# CPCC family cysteine-rich protein (Negativicutes): antibody Fv variant log

Target, CPCC family cysteine-rich protein: MVENNEILVPCPCCGEGKVESGHQYDVCMVCHWEDDPLQFEHPDYKGGANQMSLNEAREAHKRGEKTK

Starting antibody Fv, heavy and light chains, each numbered sequentially: VH: QVQLVQSGAEVKKPGASVKVSCKASGYTFTDSLIHWVRQAPGQRLEWMGDISAASGYTGYNQKFKGRVTITRDTSASTAYMELSSLRSEDTAVYYCARQDIIRIDSWGQGTLVTVSS VL: DIVMTQSPLSLPVTPGEPASISCRSRQSLLQSNGNNRLAWYLQKPGQSPQLLIYKGSNRFSGVPDRFSGSGSGTDFTLKISRVEAEDVGVYYCFQTFTGSRTFGGGTKLEIK

Backbone model:
Amino acid sequence: MVENNEILVPCPCCGEGKVESGHQYDVCMVCHWEDDPLQFEHPDYKGGANQMSLNEAREAHKRGEKTK
Amino acid sequence: QVQLVQSGAEVKKPGASVKVSCKASGYTFTDSLIHWVRQAPGQRLEWMGDISAASGYTGYNQKFKGRVTITRDTSASTAYMELSSLRSEDTAVYYCARQDIIRIDSWGQGTLVTVSS
Amino acid sequence: DIVMTQSPLSLPVTPGEPASISCRSRQSLLQSNGNNRLAWYLQKPGQSPQLLIYKGSNRFSGVPDRFSGSGSGTDFTLKISRVEAEDVGVYYCFQTFTGSRTFGGGTKLEIK
């Protein structure tokens, strides 16, 4: 049953999991990426909610490695 | 109906390890994060870490990093938490809890781990 | 870690009367979409926690409507309009805004 008015979008790191829209620090249930709006807007930025940048995490996920 | 059933109480000596299991039913196990939370006697709840049931990727509270290992077995719909190098301060009730996309909405019954000489 | 402070620590209430529990975070929990990353749990004596409120004010399924959550940013309130005997236990606020998850210290609700 659809809850209320949540809008779900693909995780910006893996594209497989879902997070709420708006990049609101949701943790992806698939790749464990934390959806930090700064790291989304600046995909090479390290040291936000995640130690890796978004681009680093995307590459790590493609290789089957953990994201941080 | 979501259900999380944990393994039974444990009594351990200092320096030993304990592994607590958390079997999930009533939903698709891989559509969740499983959290581990403990509560020492008379103390507040304390988050230890979590795991993606789908990928096995984990996040840990820095306080426990190095002593806690969280794993899962998708074929058994079961998550595990192992705490090593036990101390008397680790005497607590250990809970698993399920998170969907939005919220942590289901908790296991708790597993008492007693560490004494 | 985001420090979460609850007050009061103990709250004796006469049955049928209202109760109000405060939770304050050191950092704002407000998302840009207007939702707060704040939940309320009740732990009844001898039981595991149960979810009452999520996103600051959303009542979880099956929770009686006498429970309501309000507040935003750093200041949050859980209200019980008419306390019943089954409401006894420790109430925790809990944040998942970023990084670590942290619980408040708890508020023990008891019948006087």

Each verdict on binding here is a prediction that rests on how a modelled interface was scored; the structures are computed too, and nothing was measured.

## Heavy I101T, light N33V and light F97I

This variant changed the starting design, the first baseline, at three loop positions: I101T in CDR-H3, N33V in CDR-L1 and F97I in CDR-L3. It ranked worse, so the baseline stayed. In the baseline, heavy Ile101 sat against target Leu8 and Met29, light Asn33 lay on target Gln24, and light Phe97 lay on target Tyr25. The variant's model gave no reliable placement for the new side chains. Swapping greasy isoleucine for smaller, polar threonine may have hurt, but the three mutations cannot be separated.

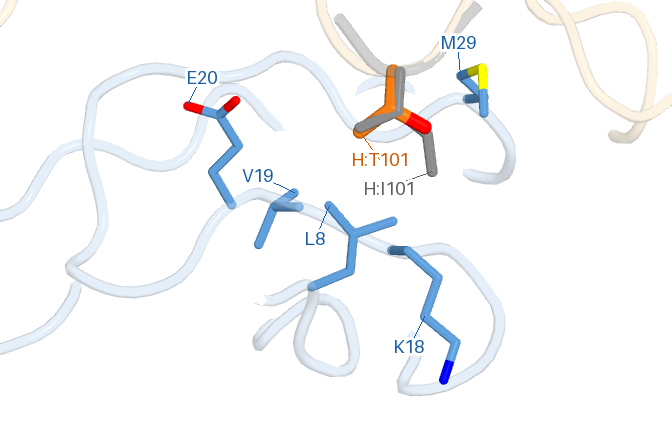
Heavy I101T, with the old side chain in gray, the new one in orange and target residues, including Leu8 and Met29, in blue. Only one of the repeated predictions is pictured each time, with dashes for its possible hydrogen bonds; some don't hold up in repeat predictions, and the text doesn't count them.

## Heavy L33I, heavy I102V and light G99S

Here L33I in CDR-H1, I102V in CDR-H3 and G99S in CDR-L3 were combined, and the modelled interaction got weaker. The baseline was kept. Its heavy Leu33 filled space beside target Val27 and Met29, heavy Ile102 touched target Glu6, and the backbone of light Gly99 hydrogen-bonded to target Glu34. None of these contacts could be read with confidence in the variant. Serine gives position 99 a side chain that glycine lacks, which is one possible source of trouble, though the variant does not show which mutation mattered.

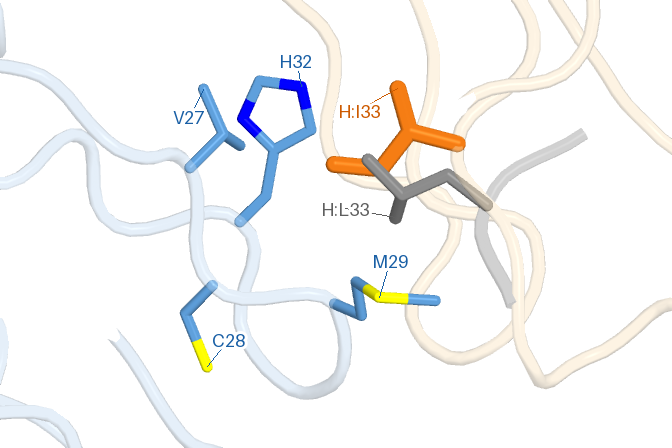
Heavy L33I beside target Val27, Cys28, Met29 and His32.

## Heavy I102V

I102V, tested alone in CDR-H3, left the ranking about the same, and the baseline was not replaced. Heavy Ile102 had rested on target Glu6, and Val102 did so too. The two side chains are both hydrophobic and differ little in size, which probably explains the small effect. It also suggests that I102V was not the main problem in the previous three-mutation variant.

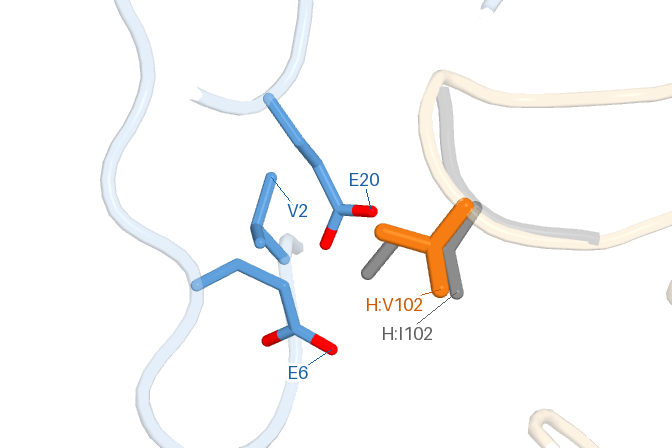
Heavy I102V near target Val2, Glu6 and Glu20.

## Heavy Y57I

Y57I, in CDR-H2, made no real difference to the predicted ranking, and the baseline stayed in place. Heavy Tyr57 had reached across target Cys31, His32, Glu65 and Lys66, and its side chain hydrogen-bonded to the backbone of Glu65. Ile57 kept only the contacts with Cys31 and His32. The model therefore seems to place little value on the outer contacts with Glu65 and Lys66, perhaps because Cys31 and His32 still had a hydrophobic side chain against them.

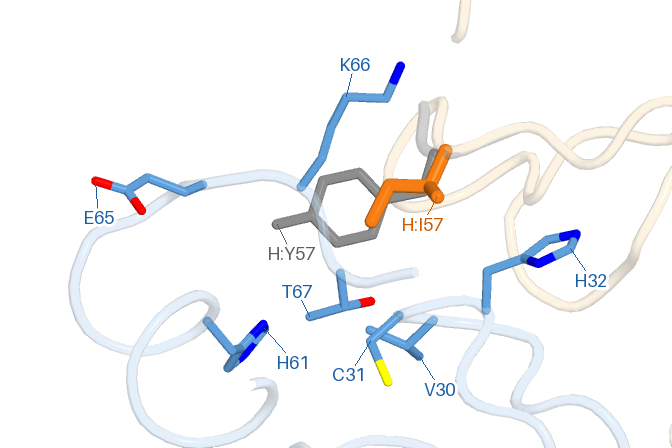
Heavy Y57I with the surrounding target residues, among them Cys31, His32, Glu65 and Lys66.

## Heavy Y57H

With Y57H, at the same CDR-H2 position, the variant again ranked level with the baseline, which was retained. His57 stayed against target Cys31, His32 and Lys66, but lost the touch on Glu65 and the hydrogen bond to its backbone. Histidine is smaller than tyrosine yet still aromatic. Together with Y57I, this suggests that position 57 tolerates different side chains as long as Cys31 and His32 stay covered.

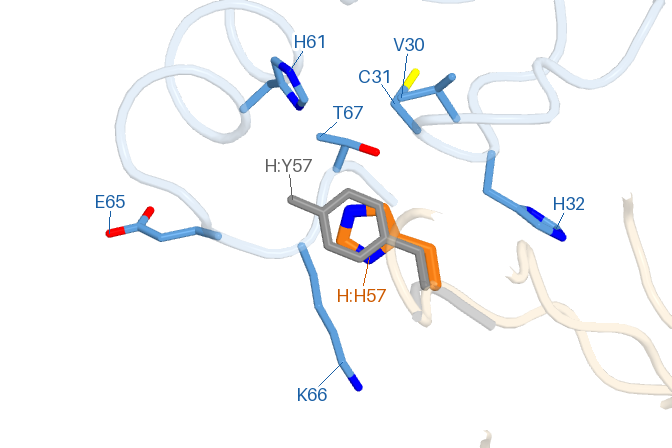
Heavy Y57H with target Cys31, His32, Glu65 and Lys66 among the residues drawn.

## Light K55Y

K55Y, in CDR-L2, ranked lower than the baseline, which stayed as it was. Light Lys55 had formed salt bridges with target Glu6 and Glu20. Tyrosine carries no positive charge to pair with those two acids, and the model could not place it dependably. Losing that charge is the likely reason for the weaker prediction.

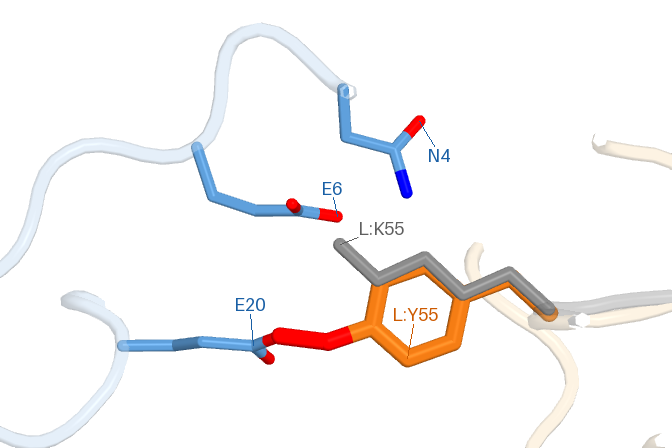
Light K55Y near target Asn4, Glu6 and Glu20.

## Heavy Y57R, heavy R103P and light Q31R

This variant joined Y57R in CDR-H2, R103P in CDR-H3 and Q31R in CDR-L1. It ranked worse, and the baseline held. Before the change, heavy Tyr57 covered target Cys31, His32, Glu65 and Lys66, heavy Arg103 made a salt bridge with target Glu3, and light Gln31 touched target Gln24 and hydrogen-bonded to its backbone. The new side chains had no dependable positions. R103P removed a positive charge that had faced an acid, and Y57R put one near Lys66; either might have contributed, but the result belongs to the combination.

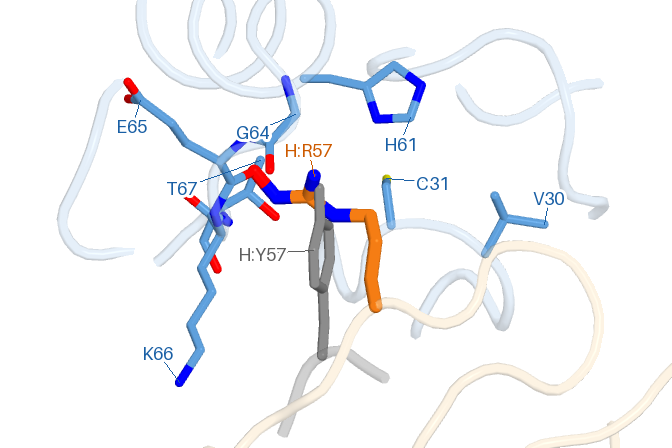
Heavy Y57R near target Cys31, Glu65 and Lys66, among others.

## Heavy S52D

S52D, in CDR-H2, made the modelled interaction weaker, and the baseline was unchanged. The side chain of heavy Ser52 had hydrogen-bonded to the backbone of target Met29 and Val30. Aspartate is larger and negatively charged, and its pose was too uncertain to read. A small, neutral hydroxyl probably suits this stretch of target backbone better than a charged group.

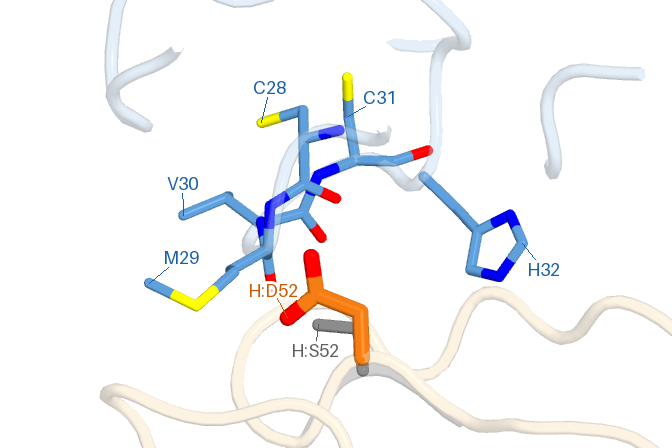
Heavy S52D, laid onto the earlier design's pose, with target Cys28, Met29, Val30, Cys31 and His32.

## Light R101A

R101A, in CDR-L3, ranked below the baseline, which carried on. In the baseline's model, light Arg101 only grazed target Val27, so the visible contacts do not explain the drop. Alanine removes both the length and the positive charge of arginine, but which of these mattered could not be told, as the variant's own pose was unreliable.

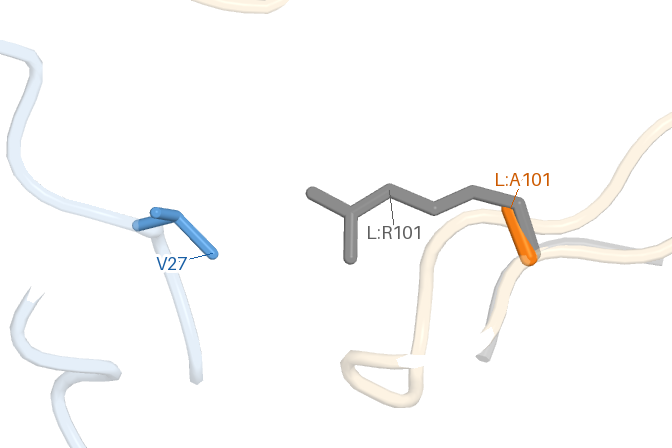
Light R101A, laid onto the earlier design's pose, with target Val27.

## Heavy L33M

L33M, in CDR-H1, gave a variant that ranked worse, and the baseline remained. Heavy Leu33 had nestled against target Val27 and Met29. Methionine is also hydrophobic, but longer and unbranched, and the model was not sure where to put it. Since grease alone was not enough, the shape of the side chain probably matters in this spot.

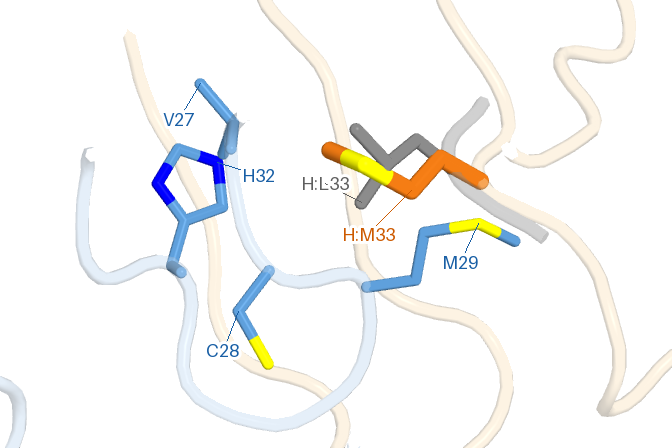
Heavy L33M beside target Val27, Cys28, Met29 and His32.

## Heavy I102V, light Q31N and light T98G

This variant brought together I102V in CDR-H3, Q31N in CDR-L1 and T98G in CDR-L3. It ranked better and became the new baseline. Val102 touched target Glu20 as well as Glu6. Light Asn31 hydrogen-bonded to the backbone of target His23 and lay on Tyr25, where Gln31 had engaged Gln24. Gly98 gave up the hydrogen bond that Thr98 had made to Glu34.

Elsewhere, heavy Ile101 gained contact with target Lys18 and Val19, and light Asn35 gained a hydrogen bond to Gln24, while light Ser32 lost its side-chain bond to Gln24 and light Lys55 its salt bridge with Glu6. Because I102V alone had been neutral, the gain probably needed Q31N, T98G or the combination, but no variant separates them.

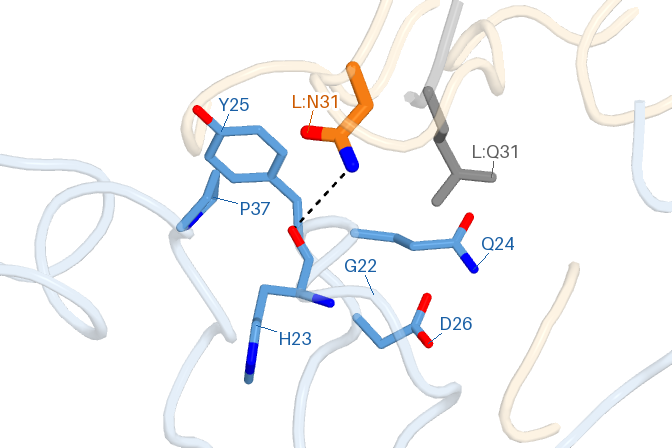
Light Q31N with target Gly22, His23, Gln24 and Tyr25 among the residues drawn.

## Light R101F

R101F, again in CDR-L3, ranked far worse than the new baseline, which was kept. In this baseline, light Arg101 formed a salt bridge with target Glu34. Phenylalanine is bulky but uncharged, so it cannot replace that pairing, and its pose was not dependable. The missing positive charge is the likeliest explanation.

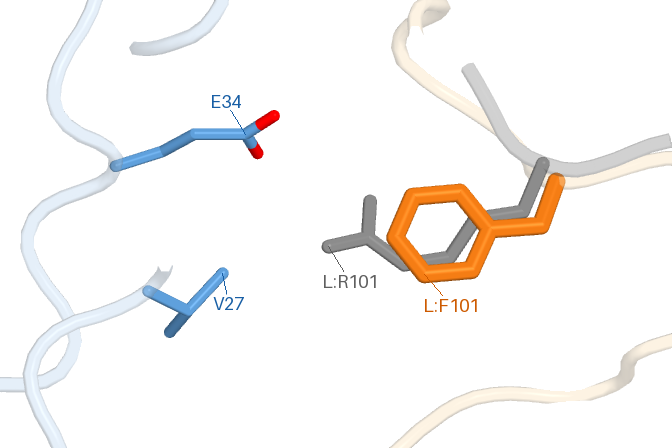
Light R101F, laid onto the earlier design's pose, with target Val27 and Glu34.

## Heavy A53P

A53P, in CDR-H2, ranked far better and was carried forward as the baseline. Neither Ala53 nor Pro53 made a steady contact with the target, so the change cannot be read from position 53 itself. Its neighbour heavy Ser52 gained contact with target Met29 and His32, and light Asn31 gained a hydrogen bond to the backbone of Gly22. Proline is more rigid than alanine and may have steadied the loop, although the contacts do not prove it.

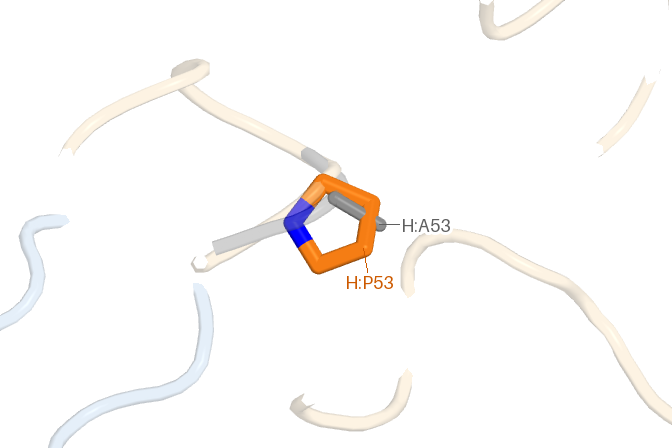
Heavy A53P, with no target residue close enough to be drawn.

## Light N33F

N33F, in CDR-L1, weakened the modelled interaction, so the baseline stayed. Phe33 still lay against target Gly22 and Gln24, as Asn33 had. The losses came at other positions: heavy Ser52 no longer touched target Met29 and His32, and light Asn31 lost its hydrogen bond to the Gly22 backbone. Phenylalanine is larger and nonpolar, which may fit poorly beside the polar Gln24, but the link to the distant heavy-chain losses is unclear.

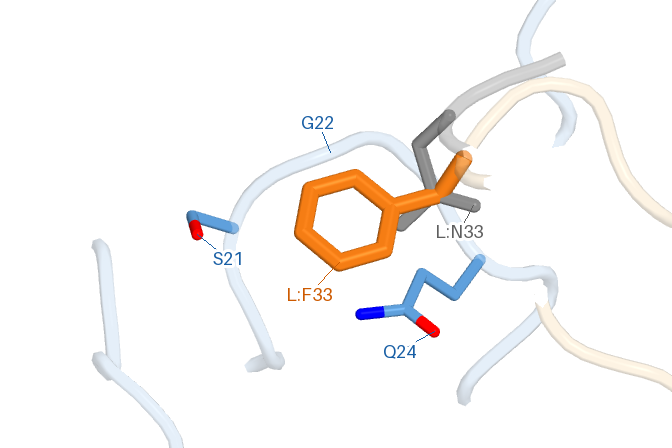
Light N33F beside target Ser21, Gly22 and Gln24.

## Heavy Q99N

Q99N, in CDR-H3, ranked higher than the baseline and took its place. Position 99 had no steady target contact before or after. Around it, heavy Ser52 gained contact with target Val30 and heavy Ile101 with target Asp26, while light Asn31 lost its hydrogen bond to the Gly22 backbone. Asparagine keeps glutamine's amide on a shorter side chain, which may have let the loop settle differently, but the contacts give no direct explanation.

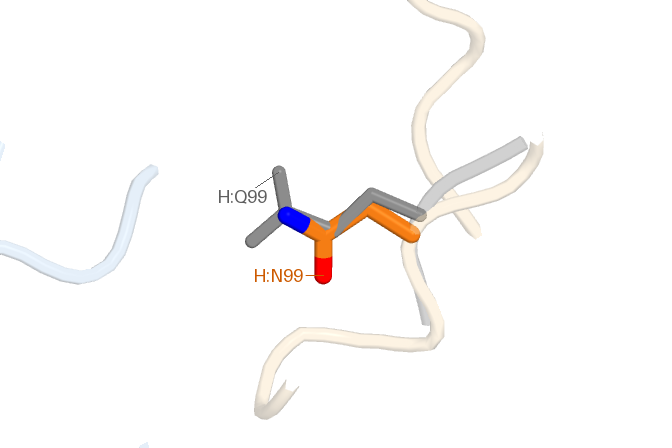
Heavy Q99N, with no target residue close enough to be drawn.

## Heavy P53N, heavy I101P and light G99A

P53N in CDR-H2, I101P in CDR-H3 and G99A in CDR-L3 together ranked far worse, leaving the baseline in place. Heavy Pro53 had made only a glancing touch on target Met29. Heavy Ile101 was much more involved, lying against target Leu8, Lys18, Val19, Asp26 and Met29, and the backbone of light Gly99 bonded to Glu34. The variant's poses could not be trusted at any of the three. Proline fills space differently from isoleucine, so I101P is a plausible contributor, but the blame cannot be divided.

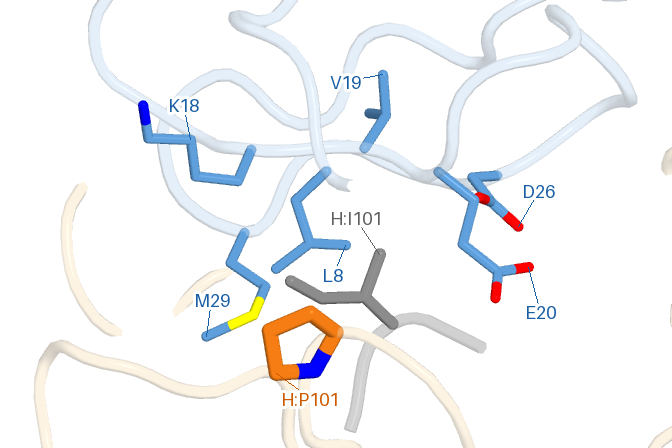
Heavy I101P with target Leu8, Lys18, Val19, Asp26 and Met29 among the residues drawn.

## Light N31H

N31H, in CDR-L1, ranked worse than the baseline, which was retained. His31 kept the hydrogen bond to the backbone of target His23 and touched His23, Gln24 and Tyr25, more of the target than Asn31 had. Its neighbours lost ground, however: light Asn33 came away from Gly22, and light Arg37 no longer lay on Gln24. The bulkier histidine ring may have crowded them.

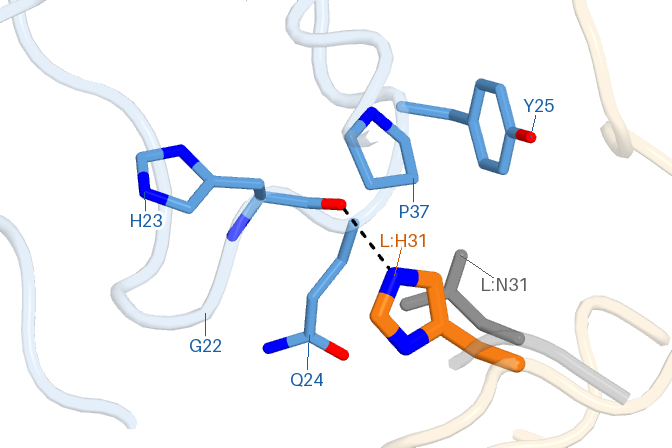
Light N31H with target Gly22, His23, Gln24, Tyr25 and Pro37.

## Heavy G59L, light K55N and light R101S

This variant combined G59L in CDR-H2, K55N in CDR-L2 and R101S in CDR-L3. It ranked far worse, and the baseline was not replaced. The backbone of heavy Gly59 had hydrogen-bonded to target His32, light Lys55 had paired with Glu20, and light Arg101 with Glu34. No new side chain had a reliable pose. Two positive charges facing target acids were removed at once, which probably hurt, though the share due to G59L is unknown.

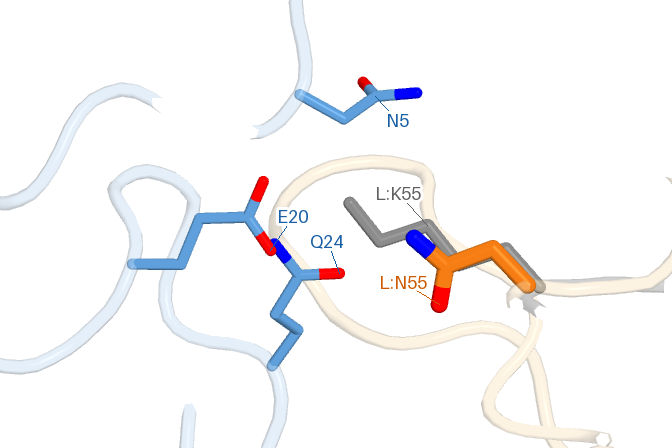
Light K55N, laid onto the earlier design's pose, with target Asn5, Glu20 and Gln24.

## The final design

The best design was the Q99N variant, which carried heavy A53P, Q99N and I102V with light Q31N and T98G. It ranked far better than the starting design, and its interface was modelled with confidence.

Final heavy and light chains: VH: QVQLVQSGAEVKKPGASVKVSCKASGYTFTDSLIHWVRQAPGQRLEWMGDISPASGYTGYNQKFKGRVTITRDTSASTAYMELSSLRSEDTAVYYCARNDIVRIDSWGQGTLVTVSS VL: DIVMTQSPLSLPVTPGEPASISCRSRQSLLNSNGNNRLAWYLQKPGQSPQLLIYKGSNRFSGVPDRFSGSGSGTDFTLKISRVEAEDVGVYYCFQTFGGSRTFGGGTKLEIK

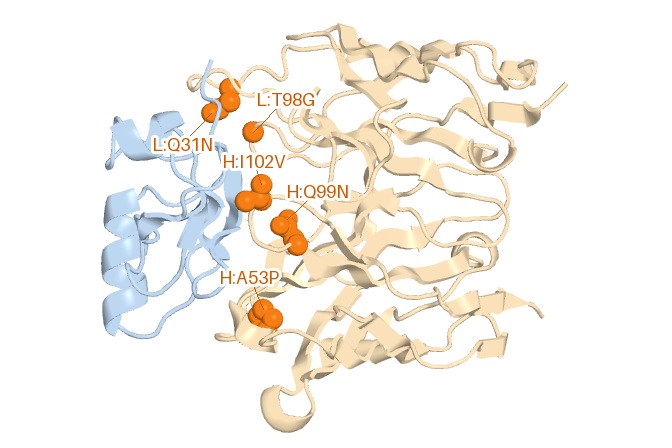
The whole final complex, with the target in pale blue, the binder in pale orange and the side chains that differ from the start as orange spheres.

## What this target wants from a binder

The predictions favor a hydrophobic heavy-chain centre. Leu33 sits against target Val27 and Met29, and L33M alone ranked worse, so leucine is the safer choice there. Ile101 covers Leu8, Val19 and Met29; threonine and proline appeared only in losing combinations, so the case for isoleucine is suggestive. Position 102 accepts isoleucine or valine.

In CDR-H2, a small neutral serine at 52 is favored for reaching the target backbone, and aspartate is best avoided. Proline at 53 is strongly favored for reasons the contacts do not show. Position 57 is forgiving: tyrosine, isoleucine and histidine ranked alike, while arginine was tried only in a losing combination.

On the light chain, the predictions favor positive charges facing the target's acids: Lys55 towards Glu20 and Arg101 towards Glu34. Every replacement tried at either position ranked lower, alone or in combination. Around target His23 and Gln24, compact polar side chains look best, with asparagine at 31 and 33; histidine at 31 and phenylalanine at 33 each ranked worse. Glycine at 99, whose backbone bonds to Glu34, is worth keeping, although its replacements were never tested alone.

The main things to avoid are losing those positive charges, adding bulk in CDR-L1 and putting a negative charge at heavy 52. Heavy A53P and Q99N also show that a residue without steady target contact can still change the prediction.